Designing a nanobody against GcrA

The target is the GcrA cell cycle regulator from Bradyrhizobium.

Target sequence: MSPASGRRQHDNMKASKPKEWSDLERRKLSAMSRRRYGAAEIAAALRRHVGSVKRMAREMGLLLKK

Starting nanobody, numbered sequentially along the chain: QVQLQESGGGLVQAGGSLRLSCAASGRTSSINTMGWFRQAPGKEREFVTAIRWSDGYTNYADSVKGRFTISRDNAKNTAYLQMNSLKPEDTAVYYCAGIDFGPDDSTEVQRYWGQGTQVTVSS

Predicted starting complex, target first:
Amino acid sequence: MSPASGRRQHDNMKASKPKEWSDLERRKLSAMSRRRYGAAEIAAALRRHVGSVKRMAREMGLLLKK
Amino acid sequence: QVQLQESGGGLVQAGGSLRLSCAASGRTSSINTMGWFRQAPGKEREFVTAIRWSDGYTNYADSVKGRFTISRDNAKNTAYLQMNSLKPEDTAVYYCAGIDFGPDDSTEVQRYWGQGTQVTVSS
Repeated sequence: MSPASGRRQHDNMKASKPKEWSDLERRKLSAMSRRRYGAAEIAAALRRHVGSVKRMAREMGLLLKK
Repeated sequence: QVQLQESGGGLVQAGGSLRLSCAASGRTSSINTMGWFRQAPGKEREFVTAIRWSDGYTNYADSVKGRFTISRDNAKNTAYLQMNSLKPEDTAVYYCAGIDFGPDDSTEVQRYWGQGTQVTVSS
């Protein structure tokens, strides 16, 4: 729904794990949502906190397995 | 194709310890993550823990934090689950799970499951 505009951190994508989600990360999240992965497993796979995964999924309109 | 083989399950007294292993074989070069789920009789399968293969980043279910430790041996393509301070409510079939991401620029995601190993914790 919303474009990626809010808080700006690490606009430069050269950082090894910036807070901003890359397009590839978002596409992986979407694919895993379609396959009913849970937030905790996705968090490990993407090296993200569970809360961050849940928030990004919510922003993208995705439903995750518990 | 990836095959996952668990071992190390069994019967143990409450307060005791077990170590589970999960060996991956087949096309393993793109394994992203390995971990464990468990399923007790009459309950849904639940996440226990996972470890990211490349850097060892981990996540644990709240119910096992501080008692269970996941680790990996990349050379053997094997994950280990050290289970300490076991409780009767830890009784379940434990399933190894893996995630294969494929090539770096791919959105491919494939999950693999092991056959499961029984863990029974008695008082």

All structures here are computed, and the effects on binding are estimates drawn from them that no experiment has tested.

Problem: Y57, in the binder's CDR2, lies against target A44 and R47 and hydrogen bonds to the backbone of target R48. What does the replacement Y57R do?

Solution: It is predicted to be harmful. The arginine still touches target R47 but loses the other contacts, and setting one positive charge beside another probably adds repulsion. The starting design remains the parent sequence, the best so far, on which each variant is built.

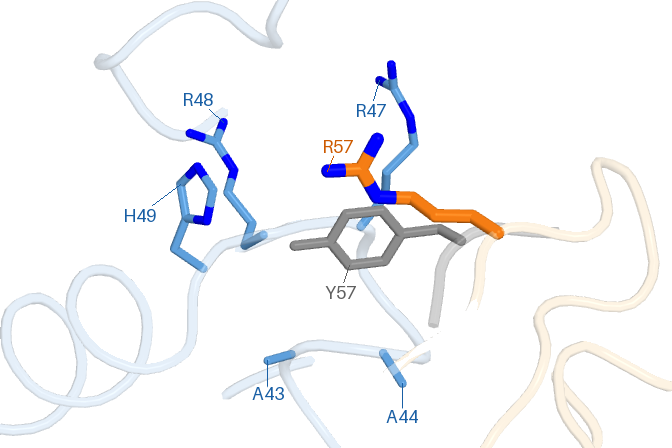
Y57R near target A44, R47 and R48, with the old side chain gray, the new one orange and target residues blue. These views use one predicted model apiece and draw its polar contacts as dashes; the text goes by what most predictions agree on, which may be fewer bonds.

Problem: T33, in the binder's CDR1, only grazes target A44 and A45. How does T33R fare?

Solution: The variant ranks far lower and is dropped. The model cannot place it on the target with confidence. A long, charged side chain may simply have no room beside these small helical residues.

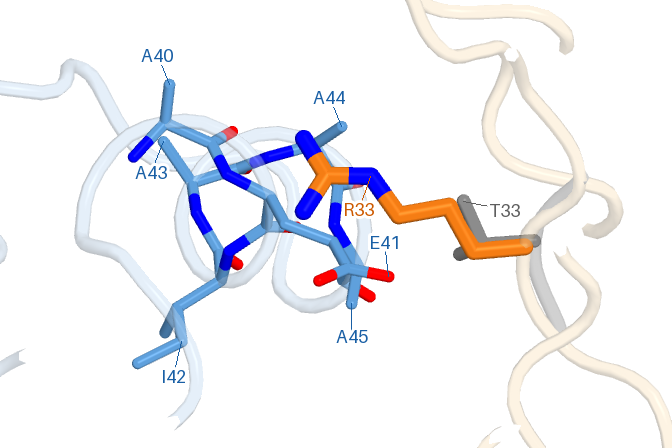
T33R laid onto the parent's pose, near target E41, A44 and A45.

Problem: R111, in the binder's CDR3, forms a salt bridge with target E41, rests against target Y37 and hydrogen bonds to that tyrosine through its own backbone. What follows from R111S?

Solution: The replacement is predicted to diminish binding, so arginine stays. No reliable complex emerges. Serine could still offer a backbone bond, but it has neither the charge to pair with the glutamate nor the length to cover the ring, which likely explains the loss.

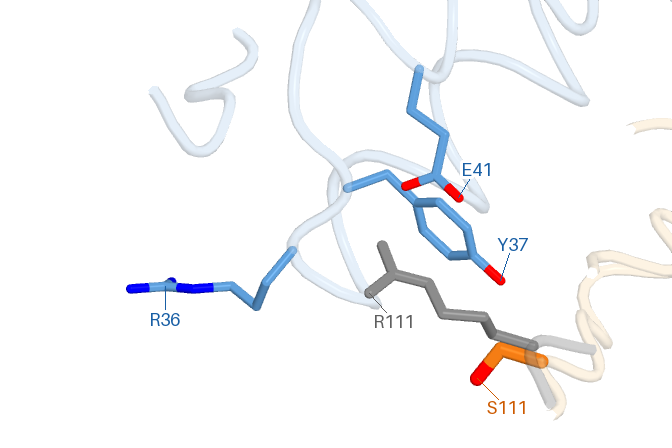
R111S laid onto the parent's pose, near target Y37 and E41.

Problem: The binder's I99, also in CDR3, nestles against target Y37 and E41. What is the effect of I99L?

Solution: It is predicted to be very harmful and is discarded. The variant's position on the target is uncertain, so the cause can only be inferred. Leucine matches isoleucine in size but branches one carbon farther from the backbone, and this site may depend on exact shape.

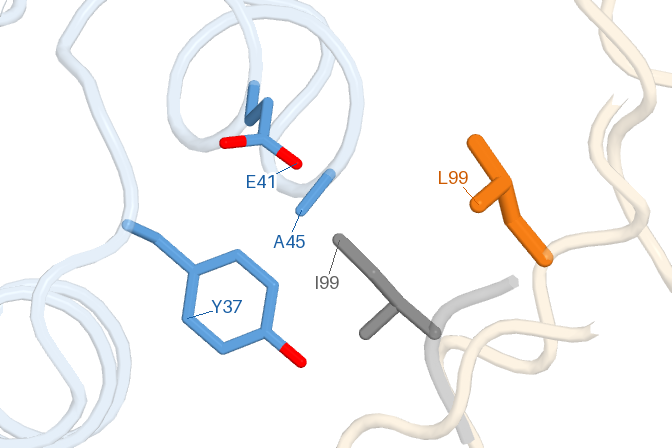
I99L beside target Y37, E41 and A45.

Problem: F101, in the binder's CDR3, contacts target K28, M32, A45 and L46, and its backbone hydrogen bonds to target K28. How does F101V compare?

Solution: Predicted binding falls sharply, and phenylalanine is kept. The model finds no dependable arrangement for the pair. The ring spans a largely nonpolar patch between two target helices, and valine is probably too short to fill it.

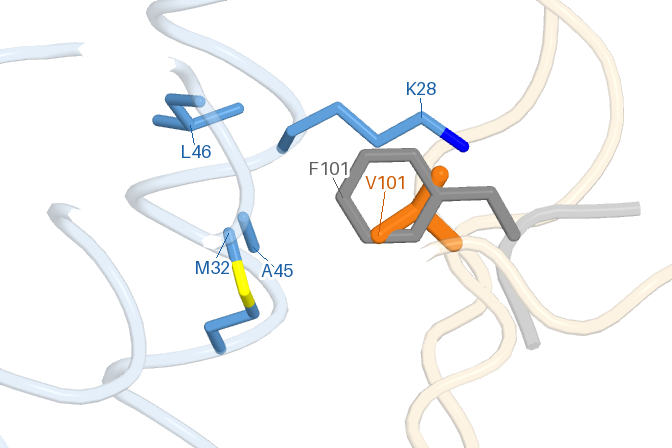
F101V laid onto the parent's pose, near target K28, M32, A45 and L46.

Problem: D105, in the binder's CDR3, makes only glancing contact with target L24. What happens with D105G?

Solution: The replacement is predicted to be helpful, and this variant becomes the parent sequence. Glycine touches target L24 just as lightly, so the contacts do not explain the gain. It may let the loop bend more comfortably, or it may help by removing a charge from beside a nonpolar residue.

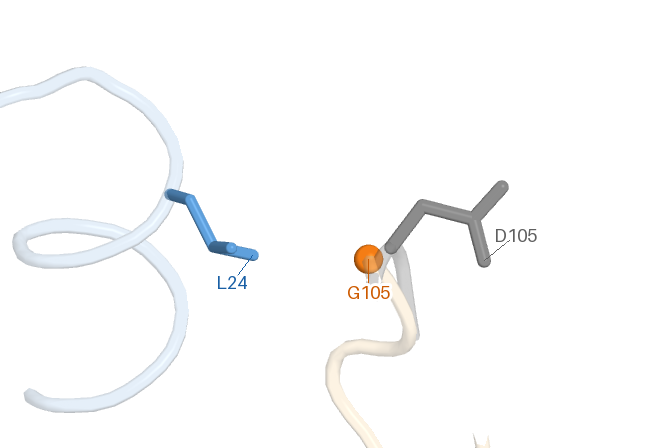
D105G beside target L24.

Problem: The binder's V109, in CDR3, sits against target M32 and Y37, with a hydrogen bond from its backbone to target R35. Where does V109I rank?

Solution: It ranks far below the parent sequence and is set aside. No trustworthy bound structure is found. Isoleucine adds just one carbon, which suggests that valine already fills the space between the methionine and the tyrosine.

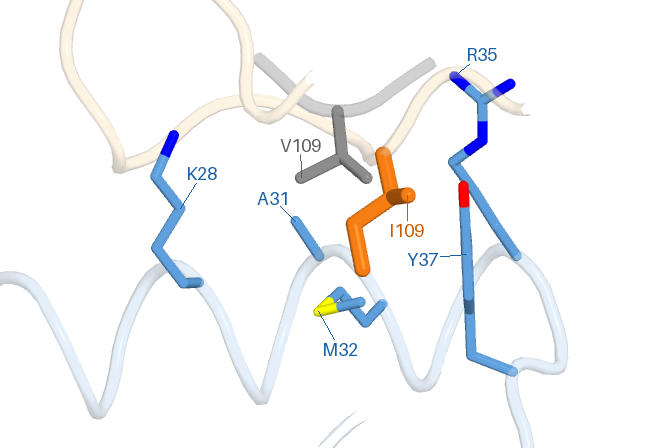
V109I laid onto the parent's pose, near target M32, R35 and Y37.

Problem: In the current parent sequence, the binder's Y57 lies along target A44, R47 and R48 and hydrogen bonds to the backbone of the last. What does Y57L do?

Solution: It is predicted to diminish binding greatly, so tyrosine stays. The placement of the variant is unresolved. Leucine avoids the charge that arginine brought, but both lack the flat ring and its hydroxyl, a combination that seems to suit this stretch of the target.

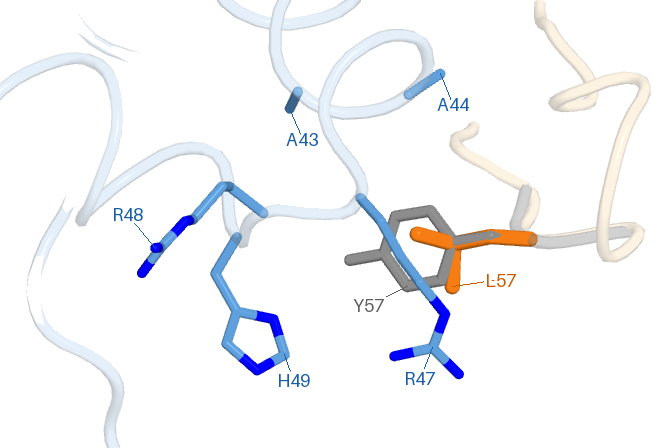
Y57L laid onto the parent's pose, near target A44, R47 and R48.

Problem: S106, in the binder's CDR3, hydrogen bonds through its backbone to target K28. What is the result of S106D?

Solution: The replacement is predicted to be strongly harmful and is not kept. The model yields no convincing complex. An acid near a lysine might look attractive, but the existing bond comes from the main chain, and aspartate may disturb the loop shape that presents it.

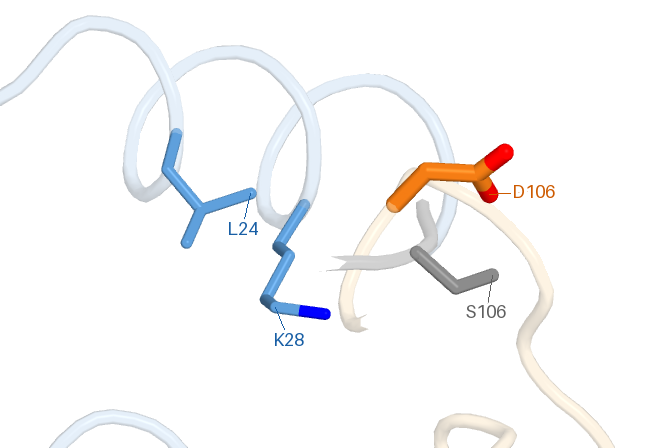
S106D near target L24 and K28.

Problem: The binder's E108, in the same loop, also uses its backbone to hydrogen bond to target K28. How does E108A fare?

Solution: This variant ranks much lower, and glutamate is retained. Its bound position is in doubt. Alanine has the same backbone atoms, so the known contact does not account for the result. The glutamate may support the loop or offer general attraction to a positively charged part of the target.

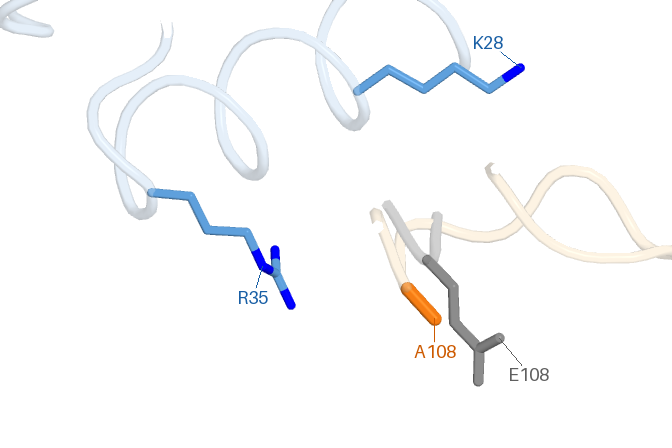
E108A near target K28 and R35.

Problem: N59, in the binder's CDR2, hydrogen bonds to the backbone of target A40. What does N59T bring?

Solution: It is predicted to boost binding greatly, and the parent sequence now carries both D105G and N59T. Threonine keeps the hydrogen bond and also fits against target A40, A43 and A44. Its hydroxyl and methyl groups probably suit a helix face that offers both a backbone partner and small nonpolar side chains. The gain comes even though binder E108 loses its backbone bond to target K28.

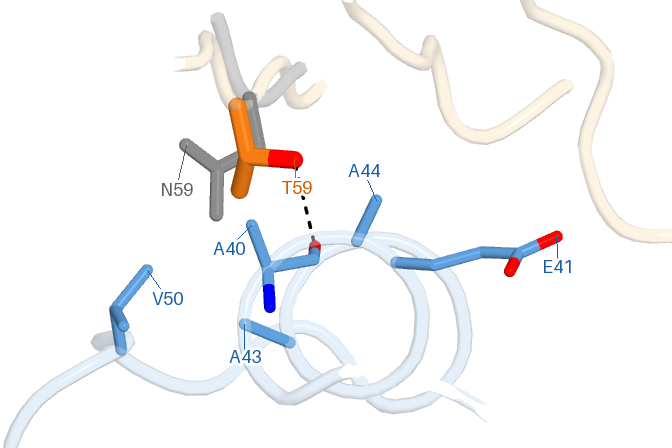
N59T beside target A40, A43 and A44.

Problem: Q110, in the binder's CDR3, just brushes target Y37. What is the effect of Q110E?

Solution: It is predicted to be very harmful, so the parent sequence stands. The model cannot settle on how this variant sits. With shape nearly unchanged, the negative charge is the likely cause, perhaps through repulsion from target E41 or from acidic residues in the binder's own loop.

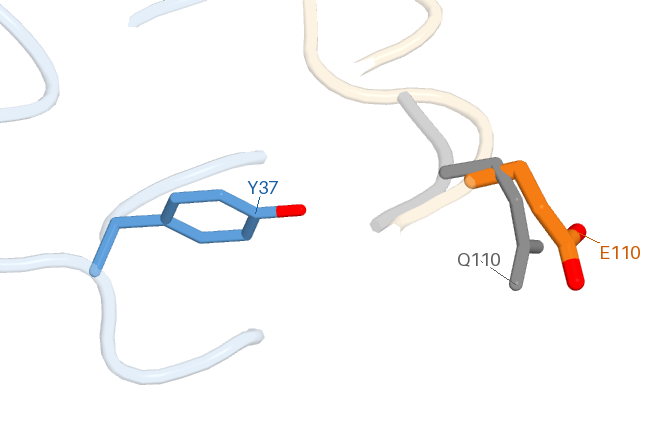
Q110E laid onto the parent's pose, near target Y37.

Problem: The binder's G105 lightly touches target L24 and R27. How does G105I compare?

Solution: The variant ranks lower, and glycine stays. Isoleucine does settle against target L24 and K28, but binder F101 loses touch with target L46, binder S106 loses its bond to target K28, and binder T107 leaves target R27. A bulky, branched residue seems to shift the loop, gaining local contact at its neighbors' expense.

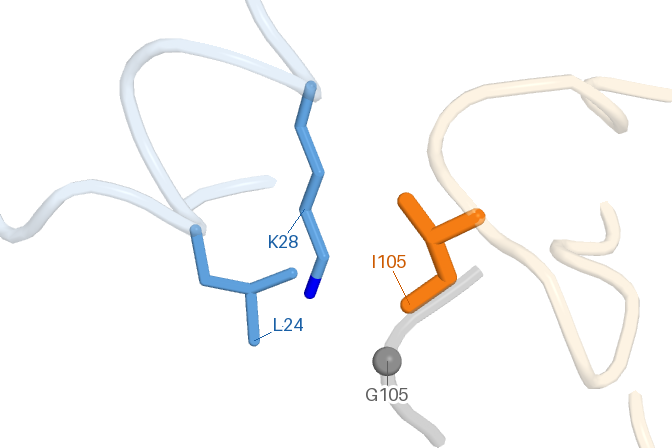
G105I near target L24 and K28, with the old binder laid onto the new pose.

Problem: The binder's T59 hydrogen bonds to the backbone of target A40 and fits against target A40, A43 and A44. What follows from T59G?

Solution: The replacement is predicted to diminish binding severely and is dropped. No well-defined complex results. Glycine can supply neither the side-chain hydrogen bond that asparagine and threonine share nor the close fit that threonine adds, so both probably matter.

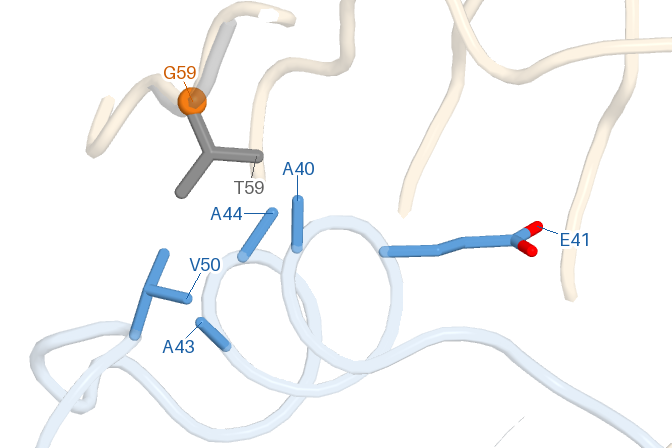
T59G laid onto the parent's pose, near target A40, A43 and A44.

Problem: The binder's T33 still makes only faint contact with target A44 and A45. What happens with T33I?

Solution: It ranks far lower, leaving threonine in place. The model is unsure where the variant would sit. Since charged arginine and nonpolar isoleucine both fare badly, their greater size or the missing hydroxyl is a likelier cause than charge. Faint contact need not mean spare room.

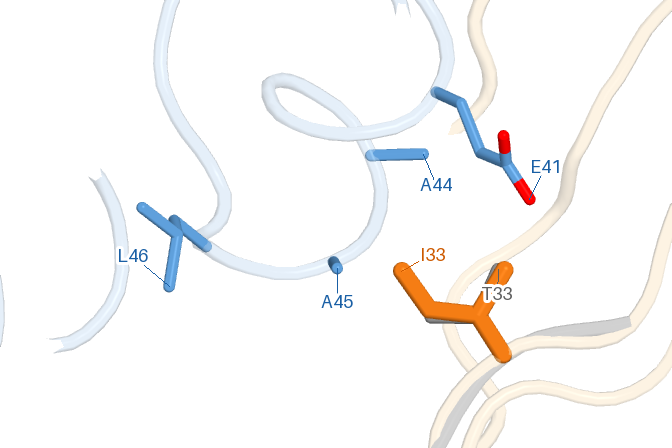
T33I laid onto the parent's pose, near target A44 and A45.

Problem: The binder's Q110 lies at the fringe of target Y37. What does Q110K do?

Solution: It is predicted to be harmless, ranking about level with the parent sequence, and is not carried forward. Lysine skims the tyrosine much as glutamine does. Taken with Q110E, this suggests a position that contributes little directly and accepts a positive charge far more readily than a negative one.

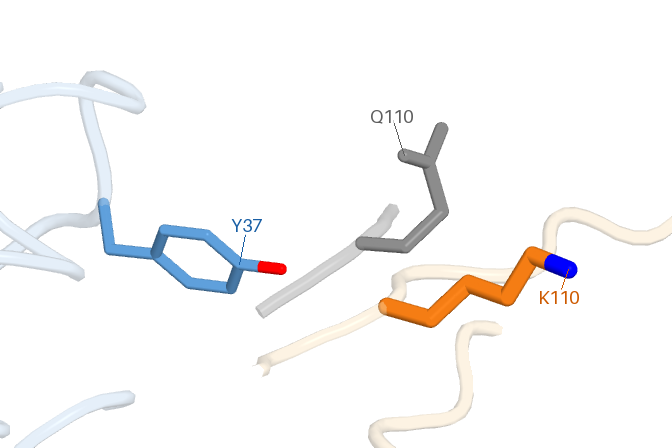
Q110K beside target Y37.

Problem: N32, in the binder's CDR1, rests against target A45. How does N32Y fare?

Solution: The replacement is predicted to be highly harmful and is not adopted. Tyrosine still meets target A45, and binder T33 now presses on it too. However, binder F101 parts from target L46, and the backbone bonds from binder S106 to target K28 and from binder R111 to target Y37 disappear. The large ring may push CDR3 out of position.

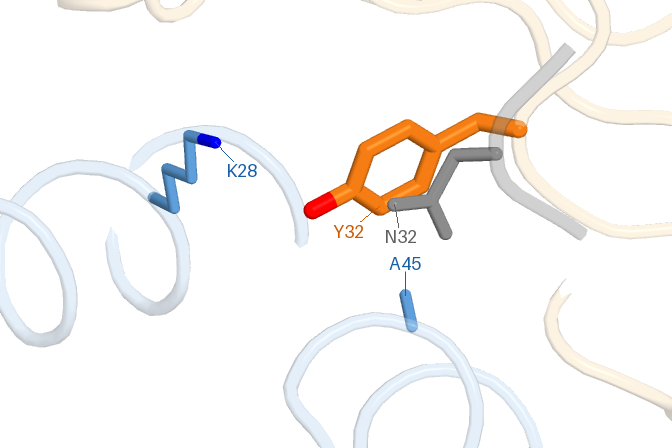
N32Y near target K28 and A45.

Problem: With the binder's N32 still lying against target A45, what is the result of N32L?

Solution: This variant ranks far lower, so asparagine is kept. No credible bound arrangement is found. Leucine is much closer to asparagine in size than tyrosine is, so bulk alone is an unlikely explanation. Both replacements remove a compact polar amide, which may help organize the binder's loops.

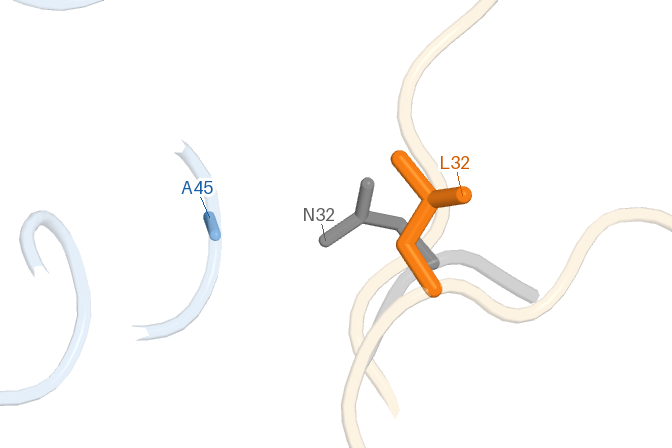
N32L beside target A45.

The best design overall carries D105G and N59T, ranks far higher than the start and has a confidently predicted interface.

Final sequence: QVQLQESGGGLVQAGGSLRLSCAASGRTSSINTMGWFRQAPGKEREFVTAIRWSDGYTTYADSVKGRFTISRDNAKNTAYLQMNSLKPEDTAVYYCAGIDFGPDGSTEVQRYWGQGTQVTVSS

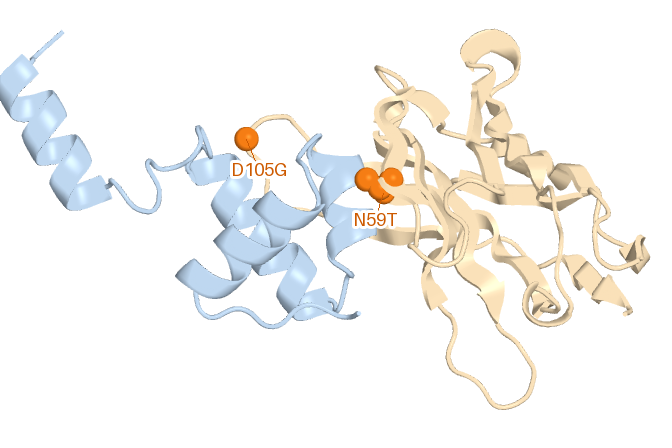
The whole final complex, with the target pale blue, the binder pale orange and the side chains that differ from the start as orange spheres.

Against this target, the predictions favor a close fit to the helix running from target A40 to L46 and to the neighboring patch around target K28, M32 and Y37. In the binder's CDR2, they favor threonine at 59, which combines a hydrogen bond with snug contact against the target's alanines, and tyrosine at 57, which lies along target R47 and bonds to the backbone of target R48. Binder R52 bonds to the backbone of target A45, binder D55 pairs with target R47, framework F37 and F47 cover target E41, and framework E44 pairs with target K65, although none of these was varied.

In the binder's CDR3, the predictions favor a large aromatic at 101, the particular nonpolar shapes of I99 and V109, and arginine at 111 to meet target E41 and Y37. They also favor glycine at 105 and keeping S106 and E108, along with the compact polar N32 and T33 in CDR1.

The changes to avoid on the binder are a positive charge at 57, new acids at 106 or 110, added bulk at 33, 105 or 109, large or nonpolar residues at 32, and trimming the side chains at 59, 101, 108 or 111. Even a conservative replacement can be costly in these models, and a new contact is of little use if it displaces those the loop already makes.